# Shaping a minibinder against ferrous iron transport protein A

The target is ferrous iron transport protein A, a small bacterial protein involved in iron uptake. Its binding site combines an exposed strand edge with a neighbouring hydrophobic patch, bordered by polar and charged side chains.

Target sequence: MMPLSFAKPGEQVMVTRVSGNAEIKKHLEDLGFVAGTPVQIIASPGSGNIIVGLKESRLAITDQMAAKIMVQ

The starting minibinder, 94 residues long: SAAVRELIRATLRDVFGVRLPPEEEERVVAELAGELARIYAESPGAEYGIIFVVSPDMENSPAFRRFYASLSPADRARYRRLMARFRELRRRQQ

Folding the sequences together gives this model.
Amino acid sequence: MMPLSFAKPGEQVMVTRVSGNAEIKKHLEDLGFVAGTPVQIIASPGSGNIIVGLKESRLAITDQMAAKIMVQ
Amino acid sequence: SAAVRELIRATLRDVFGVRLPPEEEERVVAELAGELARIYAESPGAEYGIIFVVSPDMENSPAFRRFYASLSPADRARYRRLMARFRELRRRQQ
């Protein structure tokens, strides 16, 4: 189990859980980061931001938020 | 900023599949980064670290709908122009 921020482009990982306060957890879960969800790493542009594929969505998120999403 | 420029470059190349000559790419990236930076500065989503949904074909995704609903009317228009610009550039490549 590792933070999403450690995953590399071309990898597919699976969400195990989301951490943070209740507001952050709800926000991330509403975007689709729920346990069991596959996440594809699309790009890691080197600035801390990461682009991921989540079902049919592609989202740009910061490393701060990516670190709150645990994956395997 | 450099972070926003790199995000736009990655979106252009890796999400939309657009390749431009280096000089044109830098001009386009600077233009689009300015558009995104405005949305980012004014959007509640910026406080949670989610910058925006960048899917080329995602009109009905729950994630897109929640992100889009969080934007002001002016920022929604800006987001639409940003996505239209990415799509236009992709069309020119095809």
């Amino acid at each position: 189990m590792m933070p999403l921020s450690f995953a590399k482009p071309g990898e597919q990982v699976m969400v195990t859980r989301v951490s943070g306060n209740a507001e952050i957890k709800k926000h991330l879960e509403d975007l689709g980061f729920v346990a069991g969800t596959p996440v594809q790493i699309i790009a890691s542009p080197g600035s801390g931001n990461i682009i991921v594929g989540l079902k049919e969505s592609r989202l740009a998120i910061t490393d701060q938020m990516a670190a709150k999403i645990m994956v395997q | 900023s450099a972070a926003v420029r790199e995000l736009i470059r990655a979106t252009l190349r890796d999400v939309f599949g657009v390749r431009l000559p280096p000089e044109e790419e830098e001009r386009v990236v600077a233009e689009l980064a300015g558009e995104l930076a405005r949305i980012y500065a004014e959007s509640p989503g910026a406080e949670y670290g989610i910058i925006f949904v960048v899917s080329p074909d995602m009109e009905n995704s729950p994630a897109f709908r929640r992100f889009y609903a969080s934007l002001s009317p002016a920022d929604r228009a800006r987001y639409r122009r940003l996505m239209a610009r990415f799509r236009e550039l992709r069309r020119r490549q095809q």

The binder's first strand and its flanking loops run along target R58 to T62. Its first helix lies over target A43, P45 and I51, and its third meets target D30 and L31.

Every structure here, and every gain, loss or unchanged result, is a computational estimate rather than a measurement. Each design is made from and compared with the baseline, the best design so far. Residues are the binder's unless assigned to the target.

## The first helix

The first design combines L7→H in this helix with V54→D just after the strand, and ranks lower. L7 rests against target N49, I51 and A60, while V54 pairs its backbone with target R58. The variant cannot be placed reliably. Losing hydrophobic contact is a plausible cause, but either replacement could be responsible.

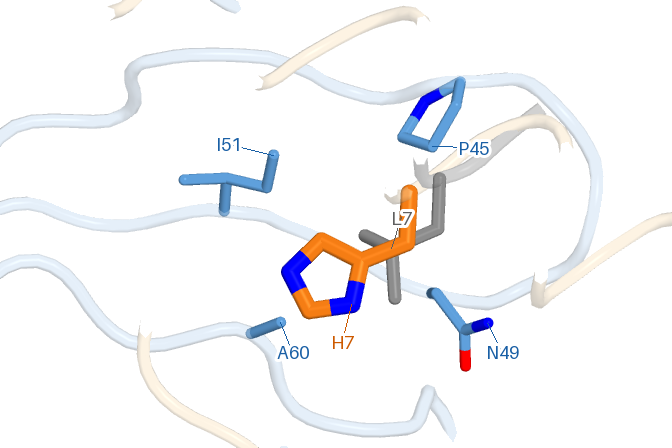
L7→H laid onto the earlier pose, with the old side chain gray, the new one orange, and target P45, N49, I51 and A60 blue. Throughout, dashed lines are the polar contacts of just the one model drawn; the discussion ignores those that don't recur across predictions.

T11→V, one turn along, is predicted to improve binding and enters the baseline. Threonine grazes target I51, and valine brushes target A60 as well. These contacts are light, but a methyl in place of a hydroxyl probably suits such nonpolar neighbours.

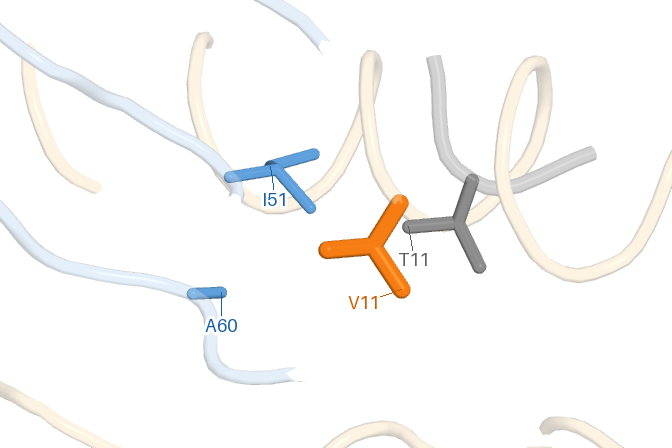
T11→V beside target I51 and A60.

With L7→R alone, predicted affinity is lower. Arginine keeps the contact with target N49 but loses target A60, suggesting that a long, charged side chain covers this surface less well than leucine.

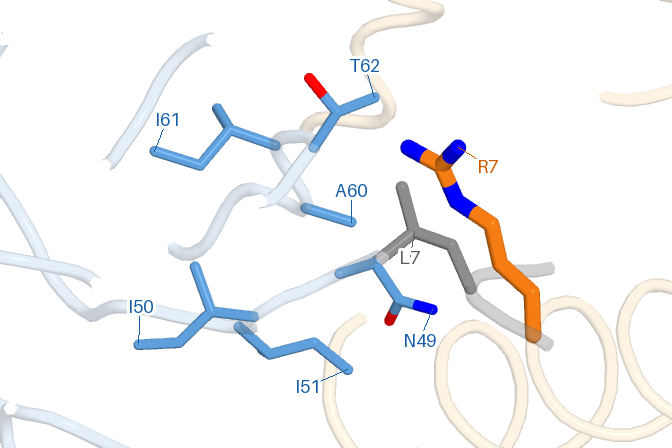
L7→R near target N49, I51, A60 and T62.

## The strand and its flanking loops

The loop replacements S43→G and I50→A, together with I51→L in the strand, are disfavored by the calculation. Position 43 stays off the target, and position 50 makes only glancing contacts. L51 and G49 gain backbone hydrogen bonds to target A60 and T62, respectively, but I51's packing against target L31 and L59 disappears. That loss may outweigh the new bonds.

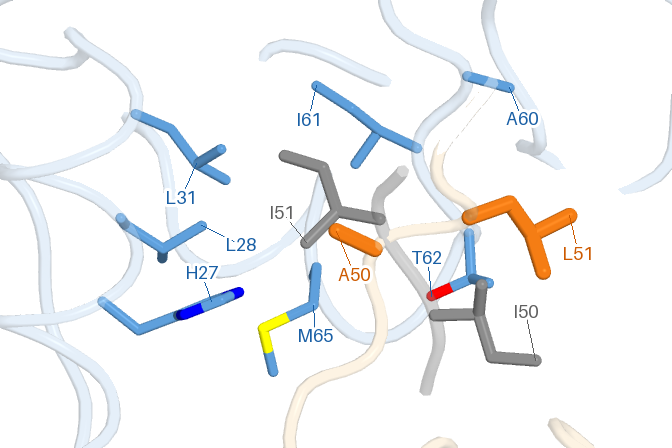
I51→L and I50→A with target L31, A60, T62 and M65.

A design with P44→N, I50→N and V54→I, all in loops, ranks lower. Position 44 makes no lasting contact either way. N50 and I54 turn light touches into backbone pairing with target T62 and R58, respectively, so the contacts do not explain the decline.

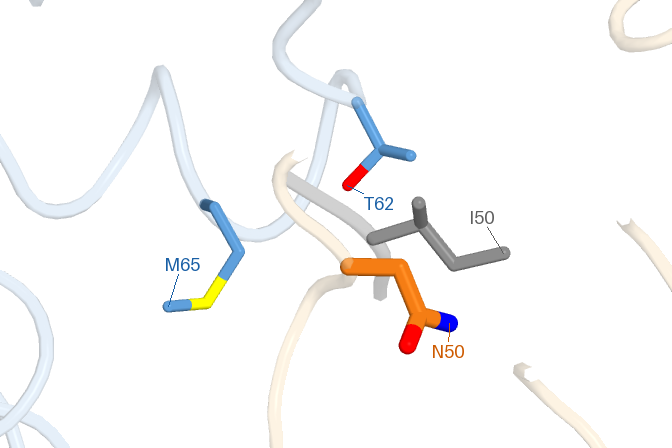
I50→N beside target T62 and M65.

Predicted affinity is far lower with Y48→H, F52→Q and P62→I. In the baseline, loop residue Y48 lies against target I24 and M65, strand residue F52 pairs with and covers target A60, and P62, in a later loop, has no stable partner. No dependable pose emerges, perhaps because the large aromatic side chains help seat the binder.

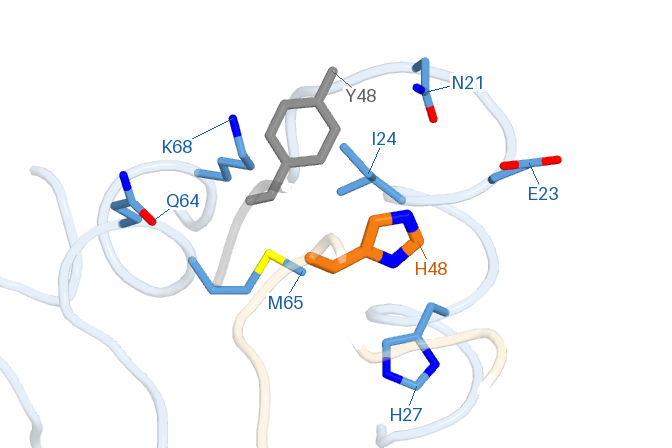
Y48→H near target I24, H27, M65 and K68.

I50→F, combined with F67→Y in the third helix, ranks higher, and both are carried forward. Where I50 only skims the surface, F50 lies against target T62 and pairs with its backbone. Y67 newly reaches target H27 and L31. Elsewhere, V11 settles onto target I51, P44 onto target H27, and the binder's I51 onto target L28. The whole interface appears to fit more closely, though neither replacement can take sole credit.

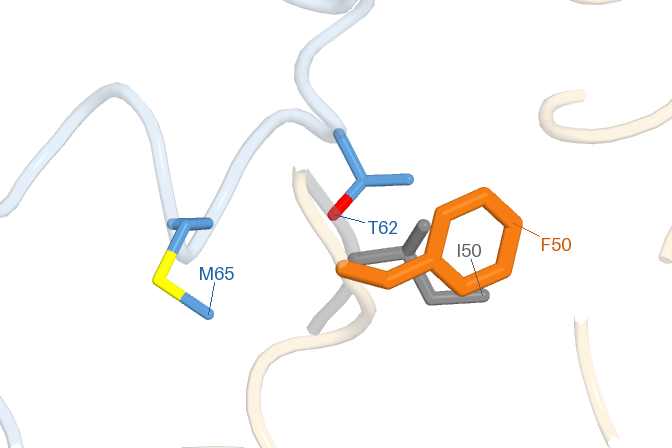
I50→F beside target T62 and M65.

## Facing the target's helices

The calculation disfavors G45→P and Y48→I in the loop, combined with R66→S in the third helix. Y48 contacts target I24, Q64 and K68 and makes backbone hydrogen bonds to target T62 and M65, whereas isoleucine only skims this area. P45 loses glycine's faint contacts, and S66 loses the hydrogen bond to the backbone of target D30. Any of these losses could contribute.

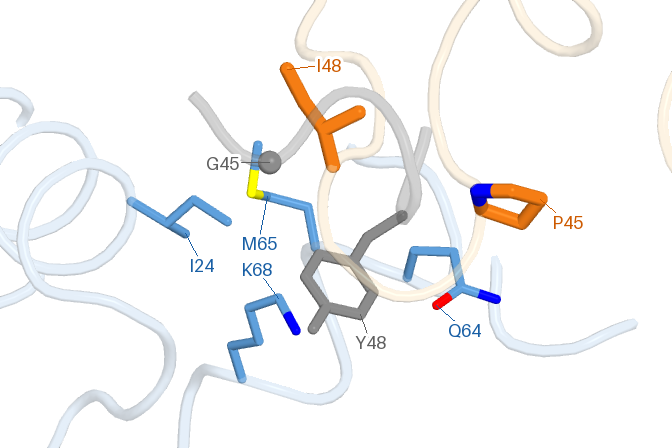
Y48→I and G45→P with target I24, Q64, M65 and K68.

I51→G with A63→T, in the third helix, is predicted to impair binding. I51 nestles among target L28, L31, F33, L59, I61 and M65, a hydrophobic pocket that glycine cannot fill. Position 63 trades target L31 for target S57. New hydrogen bonds elsewhere, including one from E6 to target S47, apparently do not compensate.

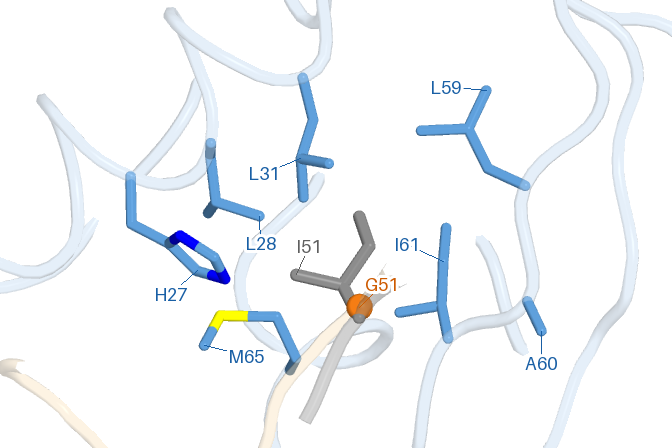
I51→G among target L28, L31, L59, I61 and M65.

I51→L on its own ranks lower. Leucine retains target L31, L59 and I61 but gives up target L28, F33 and M65. Since the two side chains match in size and are similarly nonpolar, the pocket seems to select for isoleucine's branching.

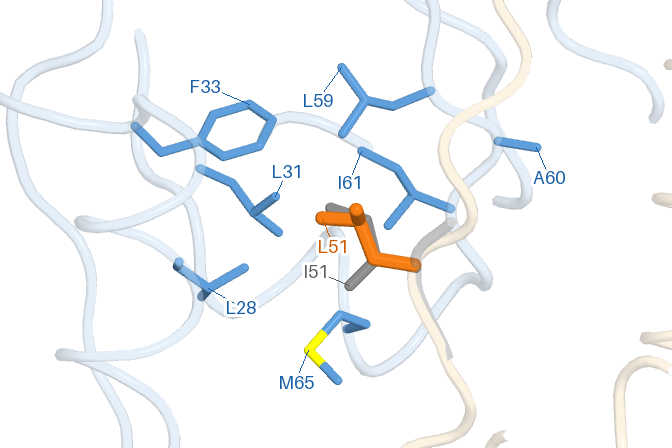
I51→L among target L28, L31, F33, L59, I61 and M65.

For V15→Y in the first helix plus Y48→K, predicted affinity is lower. Y15 meets target R58 more fully than valine, but K48 keeps only target Q64, and the binder shifts. Lysine may be unwelcome near the positive charge of target K68, which now forms a salt bridge with E47.

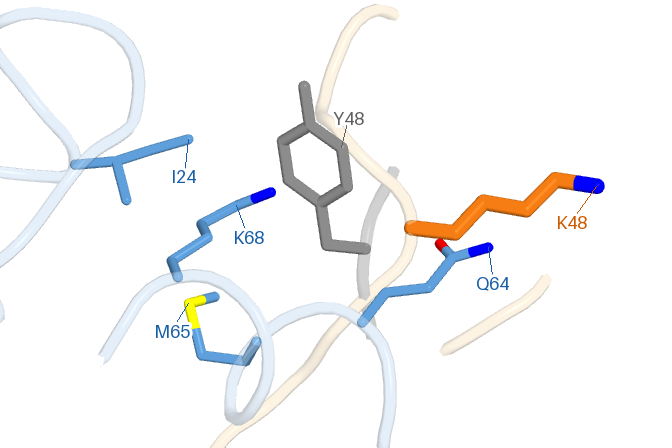
Y48→K near target I24, Q64, M65 and K68.

## Along the target's strand edge

The adjacent replacements I51→E and F52→V are strongly disfavored by the calculation. With no trustworthy pose, the new contacts are unknown. Burying a carboxylate in I51's hydrophobic pocket should be costly, and removing the ring that covers target A60 may add to the penalty.

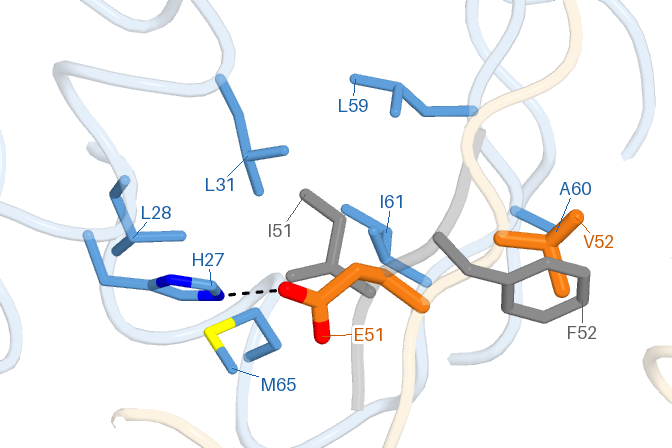
I51→E and F52→V with target L28, L31, L59, A60 and I61.

F50→Y is predicted to impair binding. The backbone hydrogen bonds to target T62 survive, but the packing against it does not. The added hydroxyl may keep the ring from sitting as closely.

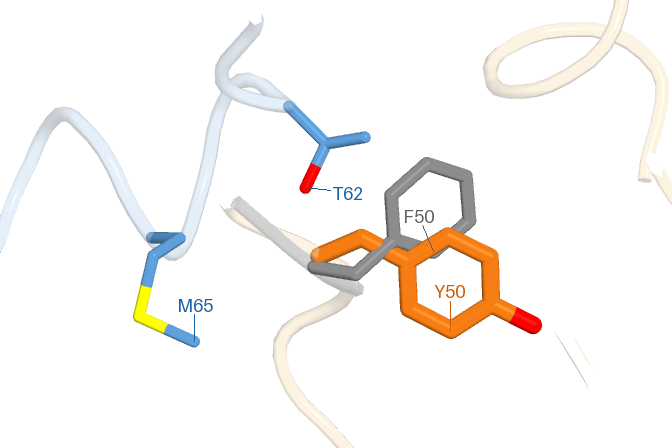
F50→Y beside target T62 and M65.

## The pocket and its rim

P44→A, G45→P and R66→M together rank about the same as the baseline and are not kept. P44's contacts with target E23, I24 and H27 vanish, as do G45's light ones. M66 leans against target D30 where arginine offered a hydrogen bond. These loop contacts look dispensable, unless methionine offsets their loss.

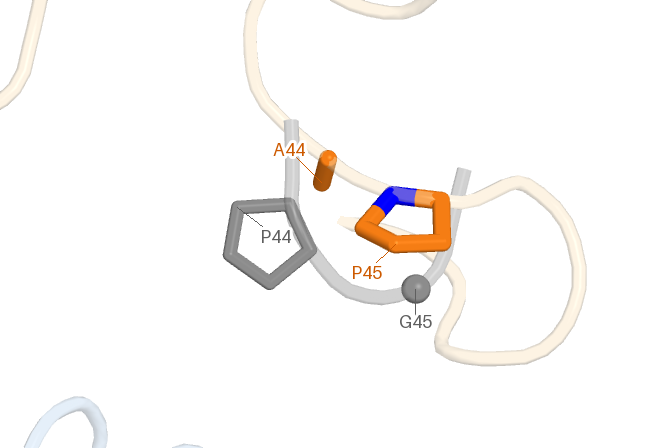
P44→A and G45→P, with the old binder laid onto the new pose and no target residue close enough to draw.

Combining P44→N with I51→L gives a design that ranks lower. N44 leaves the target's helix, and L51 pairs with and touches target A60 instead of filling the pocket. This agrees with the result for leucine alone, leaving asparagine's share uncertain.

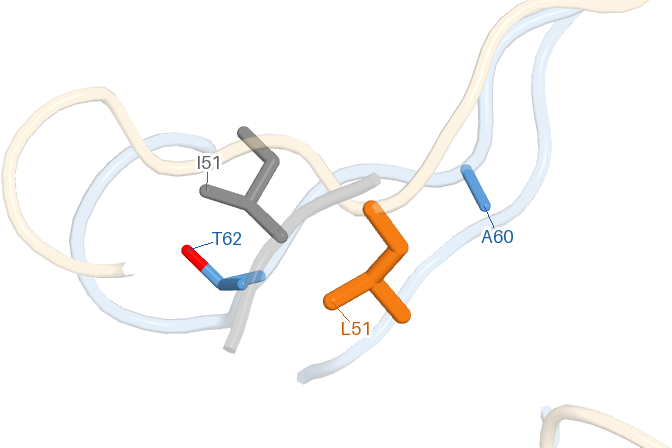
I51→L near target A60 and T62, with the old binder laid onto the new pose.

Predicted affinity is lower for L7→I with I51→F. I7 keeps target N49 and T62 but loses target I51 and A60. F51 contacts target H27, L31 and I61 while missing the rest of the pocket, as though the ring were too bulky to enter fully.

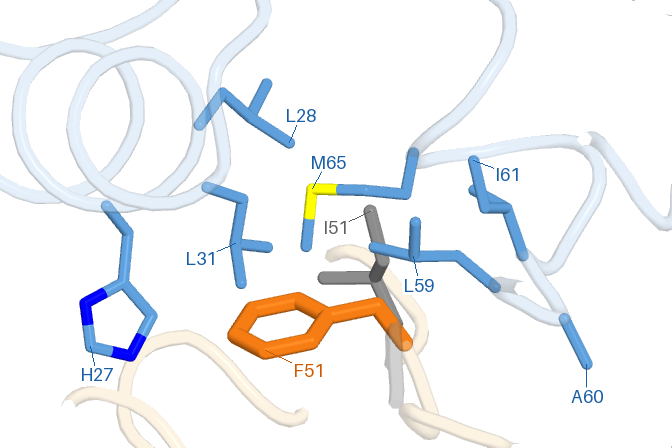
I51→F among target H27, L28, L31, L59, I61 and M65.

The design carrying F50→Q and A63→K ranks far lower. The baseline has F50 against target T62 and the small A63 against target L31, while the variant finds no convincing placement. Losing the ring, crowding a charge against leucine, or both could be responsible.

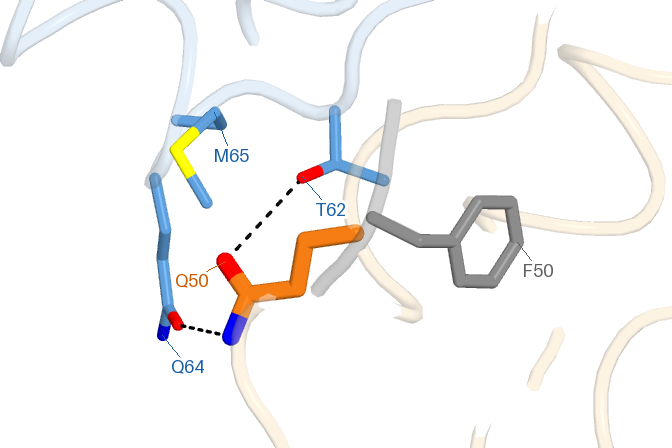
F50→Q near target T62, Q64 and M65.

Y48→D, N60→K and R66→T are strongly favored by the calculation and enter the baseline. D48 preserves contact with target I24 and K68 and the backbone pairing with target M65, while adding a salt bridge to target K68. T66 keeps the hydrogen bond to the backbone of target D30 and also rests against target D30 and L31. Position 60, in the loop after the strand, only brushes target E56 before and after. The charge pairing and closer helix contact are plausible contributors, but neither is tested alone.

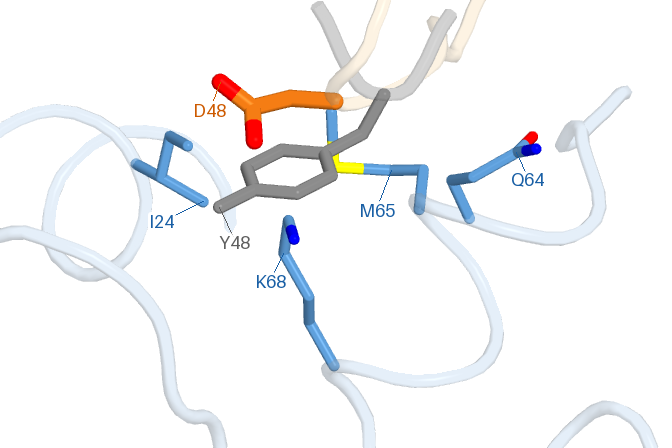
Y48→D near target I24, Q64, M65 and K68.

## The assembled interface

The best design carries T11→V, Y48→D, I50→F, N60→K, R66→T and F67→Y. It ranks far higher than the start, and its interface is predicted with confidence.

Final sequence: SAAVRELIRAVLRDVFGVRLPPEEEERVVAELAGELARIYAESPGAEDGFIFVVSPDMEKSPAFRTYYASLSPADRARYRRLMARFRELRRRQQ

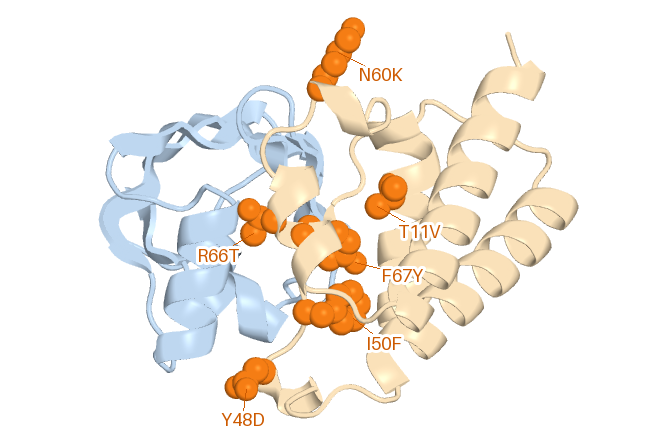
The final complex, with the target pale blue, the binder pale orange, and side chains that differ from the start as orange spheres.

The predictions favor a binder whose backbone pairs along the target's strand edge: F50 with target T62, F52 with target A60, and V54 and S55 with target R58. At the centre, position 51 needs a close hydrophobic fit, and every design replacing its isoleucine ranks lower. Phenylalanine is preferred to tyrosine at position 50, and the nonpolar L7 and V11 suit the surface around target I51.

At the rim, the favored combination has an acidic residue at 48 facing target K68, alanine at 63 against target L31, and threonine at 66 beside target D30, although this evidence comes from grouped replacements. The predictions argue against arginine at 7 and, less directly, against lysine at 48 or 63 and polar side chains at 50 through 52. Extra backbone hydrogen bonds alone do not ensure higher predicted affinity, so they are best sought while preserving the hydrophobic fit.